Side-chain substitutions in a nanobody directed at the molecular chaperone Tir

Our target was the molecular chaperone Tir from Pseudomonadota, possibly a single domain of it. The site was largely helical, with neighboring strands and loops contributing.

The target sequence: MKTIKDFQDFLAAVRSETGIDAMTADEDGLMSVRVNDEFNLNLQFIEASGKILCFVETATLPQDAPASVYRELLAAALFGSETAGGYFALESKTGAVVYNYLFDSDRVEADVEQFVETLEKILQLCGMWAMRIEDLLKESEPEHQIEQVTTGRIYP

The starting nanobody: DVQLQESGGGSVQAGGSLTLSCTASGLISGIYTTGWYRQAPGKERELIATIFSSGSTYYKDSVQGRFIITRDNTGDNTKSTVTLQMNRLKPEDTAVYYCNTKAFRGGLDTWGQGTRVTVSS

The two are predicted to dock like this:
């Protein structure tokens, strides 16, 4: 693919393969669709490189999220072992944890079925990590129900 | 056009076991995920177990170690059954249990009608 028009034409084949009519790109080459009321699937065509960037916001971390959550996300990226050829990144201002995967548009144009299958695997991976992150956040919640030591005044 | 049918609910005493089944009425294309949810009276529906097409599983803490989710693809691709083996049941496990299947293709998100589980002391 060379142009946003080529990407829009490619998305017609993607709509046919997925049965999701909302998979349409805007004039800037961005396609965004809500999947199963769970994730926004985003595809951005990058004319300069002929790549399609897939990105999915997987979770939002609170500002006080424990270091263990960040450590697990970084460990998952080692050698691509738990990220299926993509990577997780953090948007520092919002705490959004975003999965990223870069497609070669020429390769996916030749095999739409494989492209859709890869999108399915990405969404499953995001689902698994969203659940894992939720658990990590719950495990590390401080016990802020420490029973308040009652009290009267302290006597000298 | 896929419909889910739950079965296996019933009444059991605390400490007992039940096995729930979720059977799809047709072929589910591509990668899909099946989850078991439960809803106790006056409470919100909660996810308790998930099985992914990869075979990976997830359990809510309240059921981990007691419940086991499995997928049986015996034979061909015409029927898929997901089961929830529930062991060491407690009165707080009393709920209507629902299965749900989600897939990217076609935006599939379908629920069964539910099966009631009652655990008495």

Residues are numbered sequentially along each chain, without an antibody numbering scheme. Every structure and every effect on binding came from computation rather than experiment. Each variant was built on, and compared with, the best design so far, and the substituted residues always belonged to the nanobody.

1. We begin with Ser54→Gly + Phe104→Leu, which was predicted to weaken binding. In CDR3, Phe104 had filled a largely hydrophobic target pocket. Leucine kept part of that packing but lost Met23, Leu41 and Val116, suggesting it was too small. In CDR2, glycine gave up a faint contact, and the nanobody's Ile31 also left target Gln124, so the cause remained uncertain.

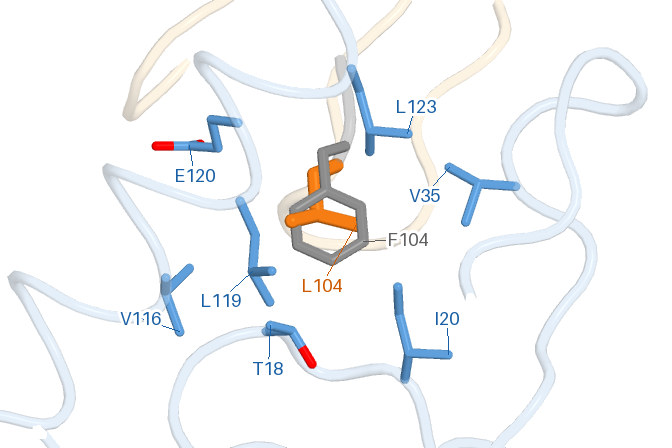
Phe104→Leu among target Thr18, Ile20, Val35 and Leu123, with the old side chain gray, the new one orange and target residues blue. In every panel, a dashed line is a polar contact in that particular model; the text counts only contacts that most of the models share.

2. Tyr58→Trp + Lys102→Tyr was computed to be strongly unfavorable. Tyr58 in CDR2 had rested on target Met131 and hydrogen-bonded to Asp135, while Lys102 in CDR3 lay against target Asn36. The variant could not be placed with confidence. Either bulkier side chain might have crowded the interface.

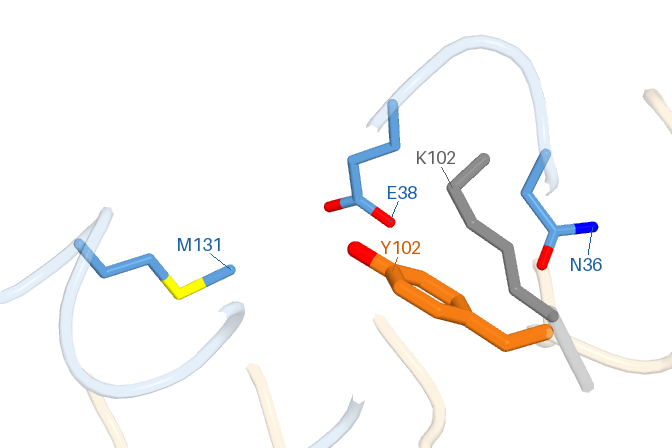
Lys102→Tyr, overlaid on the earlier pose, near target Asn36, Glu38 and Met131.

3. The CDR3 pair Leu108→Val + Asp109→Phe was predicted to be very damaging. The backbone hydrogen bond from position 108 to target Asn36 disappeared, perhaps because branched valine altered the loop. Phe109 met target Asp37 and the nanobody's Lys102 gained a salt bridge with target Glu38, but these evidently did not compensate.

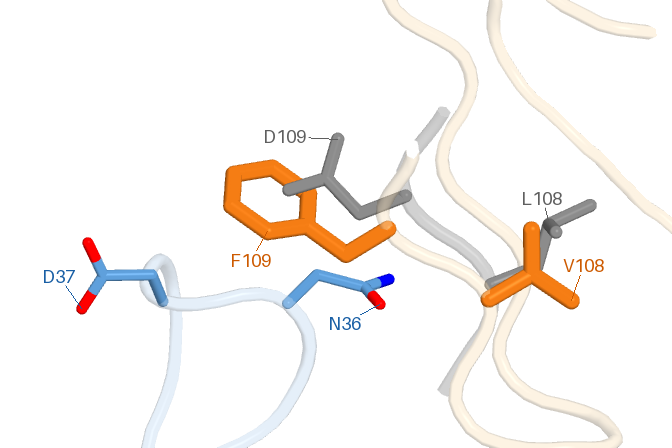
Leu108→Val + Asp109→Phe beside target Asn36 and Asp37.

4. Ser56→Thr, in CDR2, was predicted to strengthen binding. Serine had only grazed target Met128, whereas threonine packed against it. The added methyl group probably gave that nonpolar side chain a small surface to rest on. This variant became the best design so far.

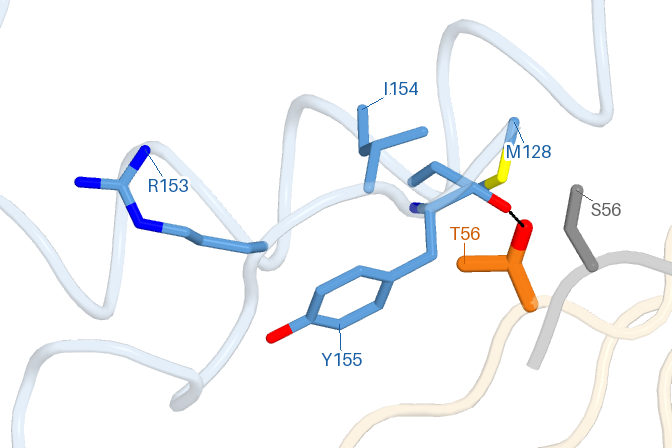
Ser56→Thr with target Met128, Arg153, Ile154 and Tyr155.

5. For Ser53→Tyr + Lys102→Thr, the computed effect was unfavorable, and Thr56 remained our only change. Position 53 in CDR2 kept its backbone hydrogen bond to target Gln124, and the new ring added no contact. Lys102 had been lying against target Asn36 and Glu38, but threonine reached only Asn36. Losing a long, positive side chain beside a glutamate may have contributed.

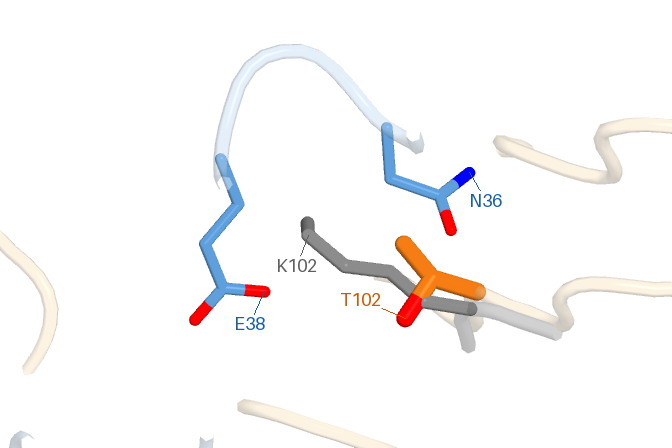
Lys102→Thr next to target Asn36 and Glu38.

6. Ser29→Lys + Thr56→Leu was predicted to weaken binding considerably. In CDR1, Ser29 had brushed target Glu120, and lysine found no stable partner despite its complementary charge. Leu56 packed against target Met128, as threonine had. The contacts did not explain so large a loss.

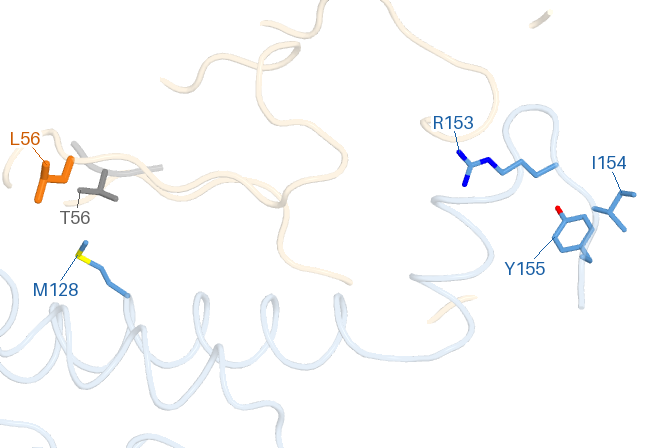
Thr56→Leu with target Met128, Arg153, Ile154 and Tyr155.

7. On its own, Phe104→Val was predicted to be severely damaging. The ring had lain among target Ile20, Met23, Val35, Leu41, Leu119 and Leu123, and with valine no reliable pose emerged. Here the loss could be assigned to one position. Valine is also hydrophobic, so the pocket seemed to need size and shape as well.

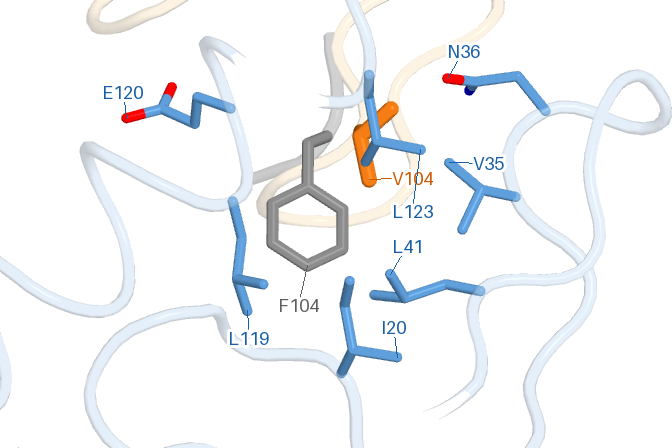
Phe104→Val, overlaid on the earlier pose, among target Ile20, Val35, Leu41 and Leu123.

8. Tyr58→Phe + Gly107→Gln was computed to be favorable. Without its hydroxyl, the ring at 58 traded target Asp135 for Met128 and Arg132 while staying on Met131. In CDR3, where glycine had hardly made contact, Gln107 packed against target Ile20 and hydrogen-bonded to the backbone of Arg34 and Asn36. Either change could have supplied the gain, and both joined Thr56 in the best design so far.

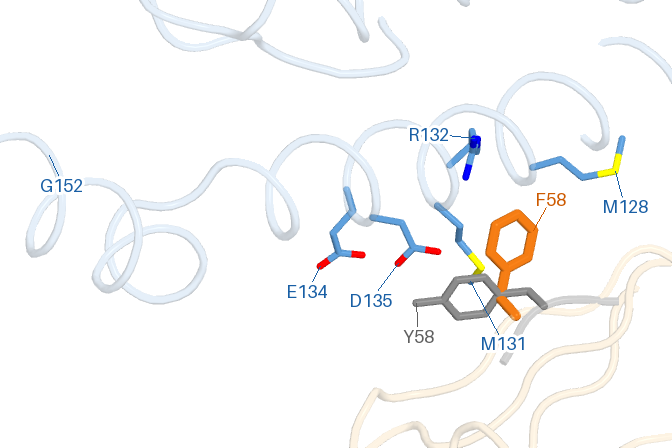
Tyr58→Phe near target Met128, Met131, Arg132 and Asp135.

9. With Phe52→Ile + Gln107→Asp, binding was predicted to weaken sharply. Phe52 in CDR2 had covered target Gln124, Gly127, Met128 and Met131, but isoleucine kept only Gln124, and the nanobody's Thr50, Ser53 and Thr56 lost contacts too. Asp107 still bonded to target Asn36 but no longer to the Arg34 backbone, possibly because a carboxylate cannot donate a hydrogen bond. A new salt bridge from framework Lys60 to target Asp135 did not offset these losses.

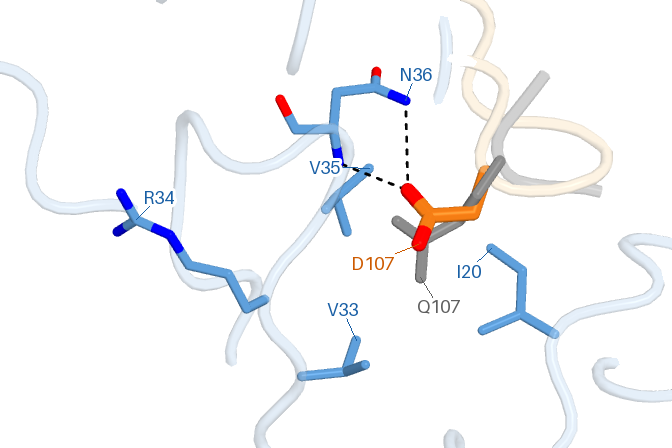
Gln107→Asp beside target Ile20, Arg34, Val35 and Asn36.

10. Gly106→Tyr + Gln107→Asn, both in CDR3, was predicted to be advantageous. Tyr106 preserved the backbone-to-backbone hydrogen bond with target Thr18 and added packing on Gly19, where the absence of a side chain can leave room for a ring. Asn107 retained the bonds to the target's Arg34 and Asn36 backbone and now packed on Val35 as well as Ile20. Their shares could not be separated, and both entered the best design so far.

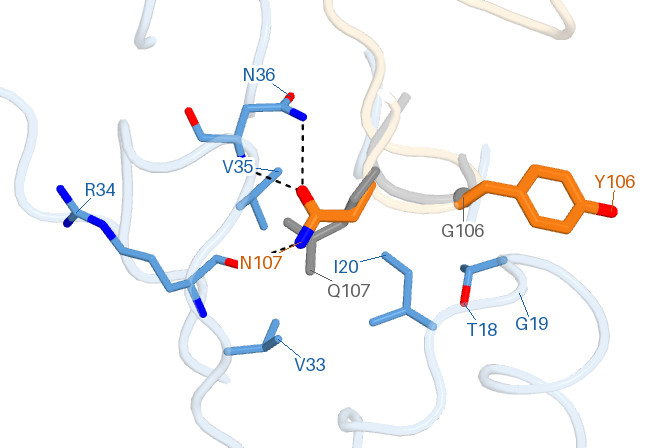
Gly106→Tyr + Gln107→Asn with target Thr18, Gly19, Ile20, Arg34, Val35 and Asn36.

11. Ser53→Gln + Phe104→Tyr was computed to be highly unfavorable. Position 53 kept its backbone bond to target Gln124. Tyr104 hydrogen-bonded to the backbone of target Leu123 but left Thr18, Ile20, Met23, Leu41 and Leu119, and the nanobody's Asn107 and Leu108 each lost a bond to target Asn36. The hydroxyl may have been unwelcome in the nonpolar pocket, displacing the ring and its loop.

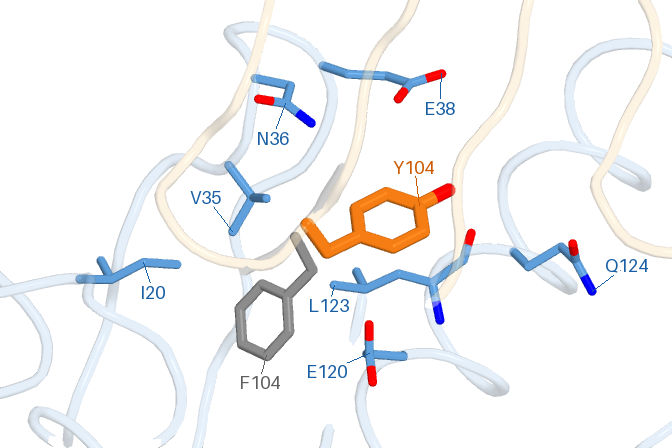
Phe104→Tyr among target Ile20, Val35, Glu120, Leu123 and Gln124.

12. A large predicted weakening of binding followed Ser54→Thr + Phe104→Tyr. Ser54 had by now been making a backbone hydrogen bond to target Gln124, which threonine lost. Tyr104 abandoned the same pocket residues as before, and the nanobody's Asn107 again lost a bond to target Asn36. That repetition pointed toward the tyrosine, although it was never tested alone.

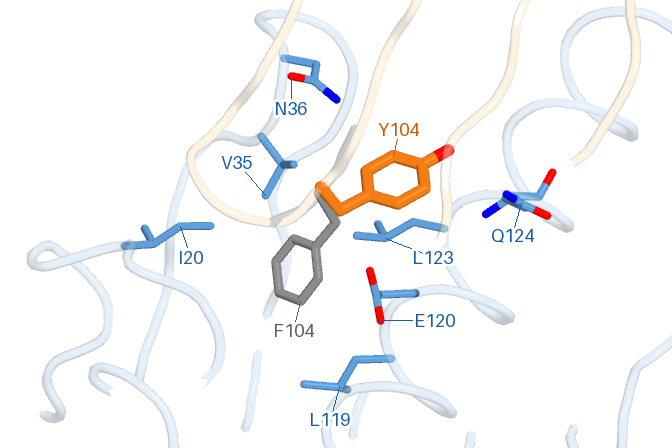
Phe104→Tyr with target Ile20, Val35, Asn36, Leu119 and Leu123.

13. Gly30→Phe + Asn107→Tyr was predicted to do substantial damage. Position 30 in CDR1 only skimmed target Glu120 with either residue. Tyr107 kept the packing on target Ile20 and Val35 and the bond to the Arg34 backbone, but lost the bonds to Asn36, which an amide seemed better shaped to make. The nanobody's Phe52 and Ser54 also left target Gln124, although Ser53 gained a bond to it.

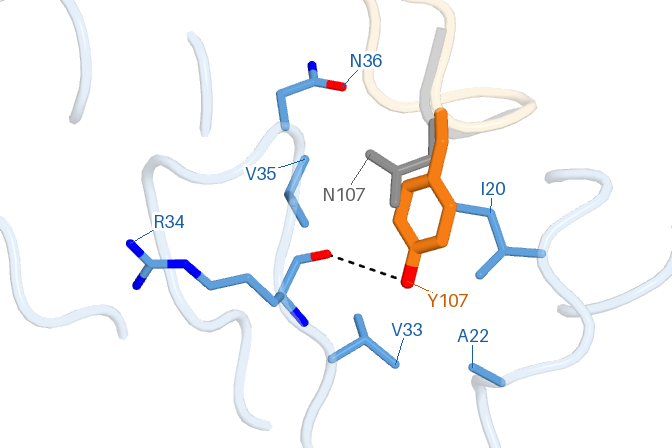
Asn107→Tyr beside target Ile20, Arg34, Val35 and Asn36.

14. The computed effect of Thr50→Ser + Phe104→Asn was strongly unfavorable. Thr50 in CDR2 had packed against target Met131, and Phe104 had occupied the pocket. No dependable pose was found. A small polar residue in that hydrophobic space was the likelier cause, given the valine result, though the methyl group lost at 50 may also have mattered.

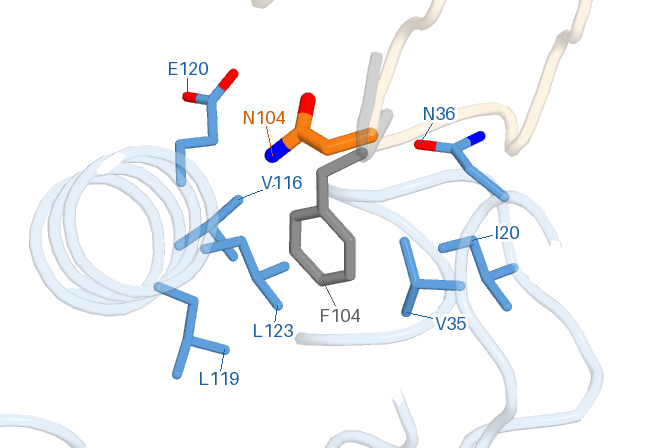
Phe104→Asn, overlaid on the earlier pose, among target Ile20, Val35, Leu119 and Leu123.

15. Phe58→Ser + Tyr106→His was predicted to weaken binding greatly. Phe58 had lain across target Met128, Met131 and Arg132, and Tyr106 against target Gly19. The variant's placement was too uncertain to show new contacts. Serine presumably could not replace the ring's nonpolar surface, but histidine might have shared responsibility.

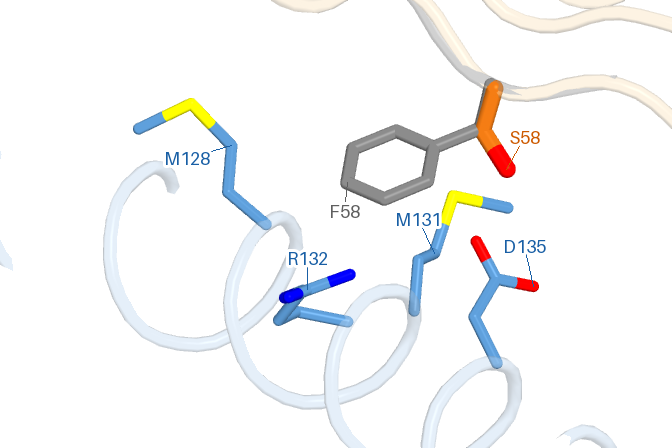
Phe58→Ser, overlaid on the earlier pose, near target Met128, Met131, Arg132 and Asp135.

16. The single substitution Ile31→Gly, in CDR1, was predicted to be very damaging. Isoleucine had packed against target Glu120, Lys121 and Gln124 and made a backbone hydrogen bond to Glu120. Glycine kept just a glancing contact with Glu120. These polar target residues have nonpolar stems that isoleucine probably covered, and glycine may also have loosened the loop.

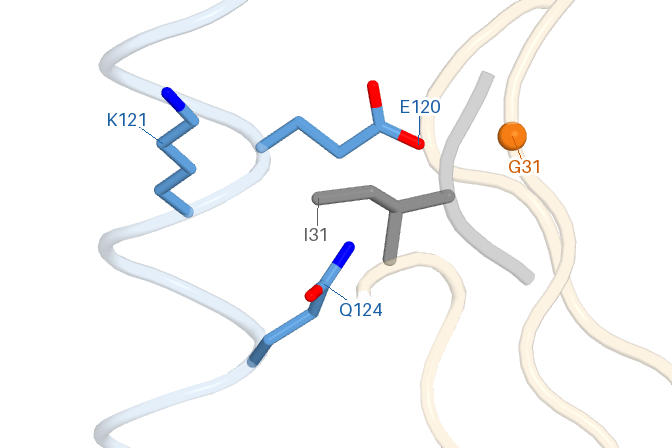
Ile31→Gly facing target Glu120, Lys121 and Gln124.

The best design overall was variant 10, carrying Ser56→Thr + Tyr58→Phe + Gly106→Tyr + Gly107→Asn. It was predicted to bind far more strongly than the starting nanobody, with a confidently modelled interface.

Its sequence: DVQLQESGGGSVQAGGSLTLSCTASGLISGIYTTGWYRQAPGKERELIATIFSSGTTFYKDSVQGRFIITRDNTGDNTKSTVTLQMNRLKPEDTAVYYCNTKAFRYNLDTWGQGTRVTVSS

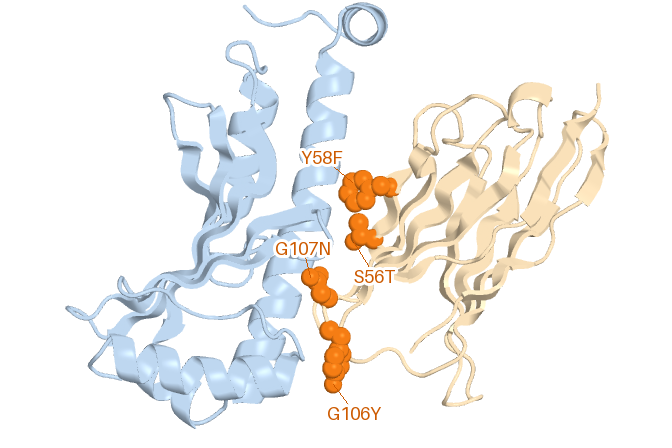
The whole final complex, with the target pale blue, the nanobody pale orange and the side chains that differ from the start as orange spheres.

So what did this target want from a binder? Above all, the predictions favored phenylalanine at 104, in the pocket lined by target Ile20, Met23, Val35, Leu41, Leu119 and Leu123. They also favored isoleucine at 31, against target Glu120, Lys121 and Gln124. Single substitutions supported both choices.

Along the target helix bearing Met128 and Met131, the predictions favored nonpolar cover from Thr50, Phe52, Thr56 and Phe58, although only Thr56 was tested alone. In CDR3 they favored a design with tyrosine at 106 over target Gly19 and a neutral amide at 107 bonding to the backbone of target Arg34 and Asn36. Leu108 added a backbone bond to target Asn36, and Arg105, never varied, formed salt bridges with target Glu17 and Glu120.

The predictions argued against smaller or more polar residues at 104, glycine at 31 and, less directly, removing the rings at 52 and 58 or the amide at 107. They favored preserving the hydrophobic packing and backbone hydrogen bonds, since a new salt bridge never rescued a variant that had given these up.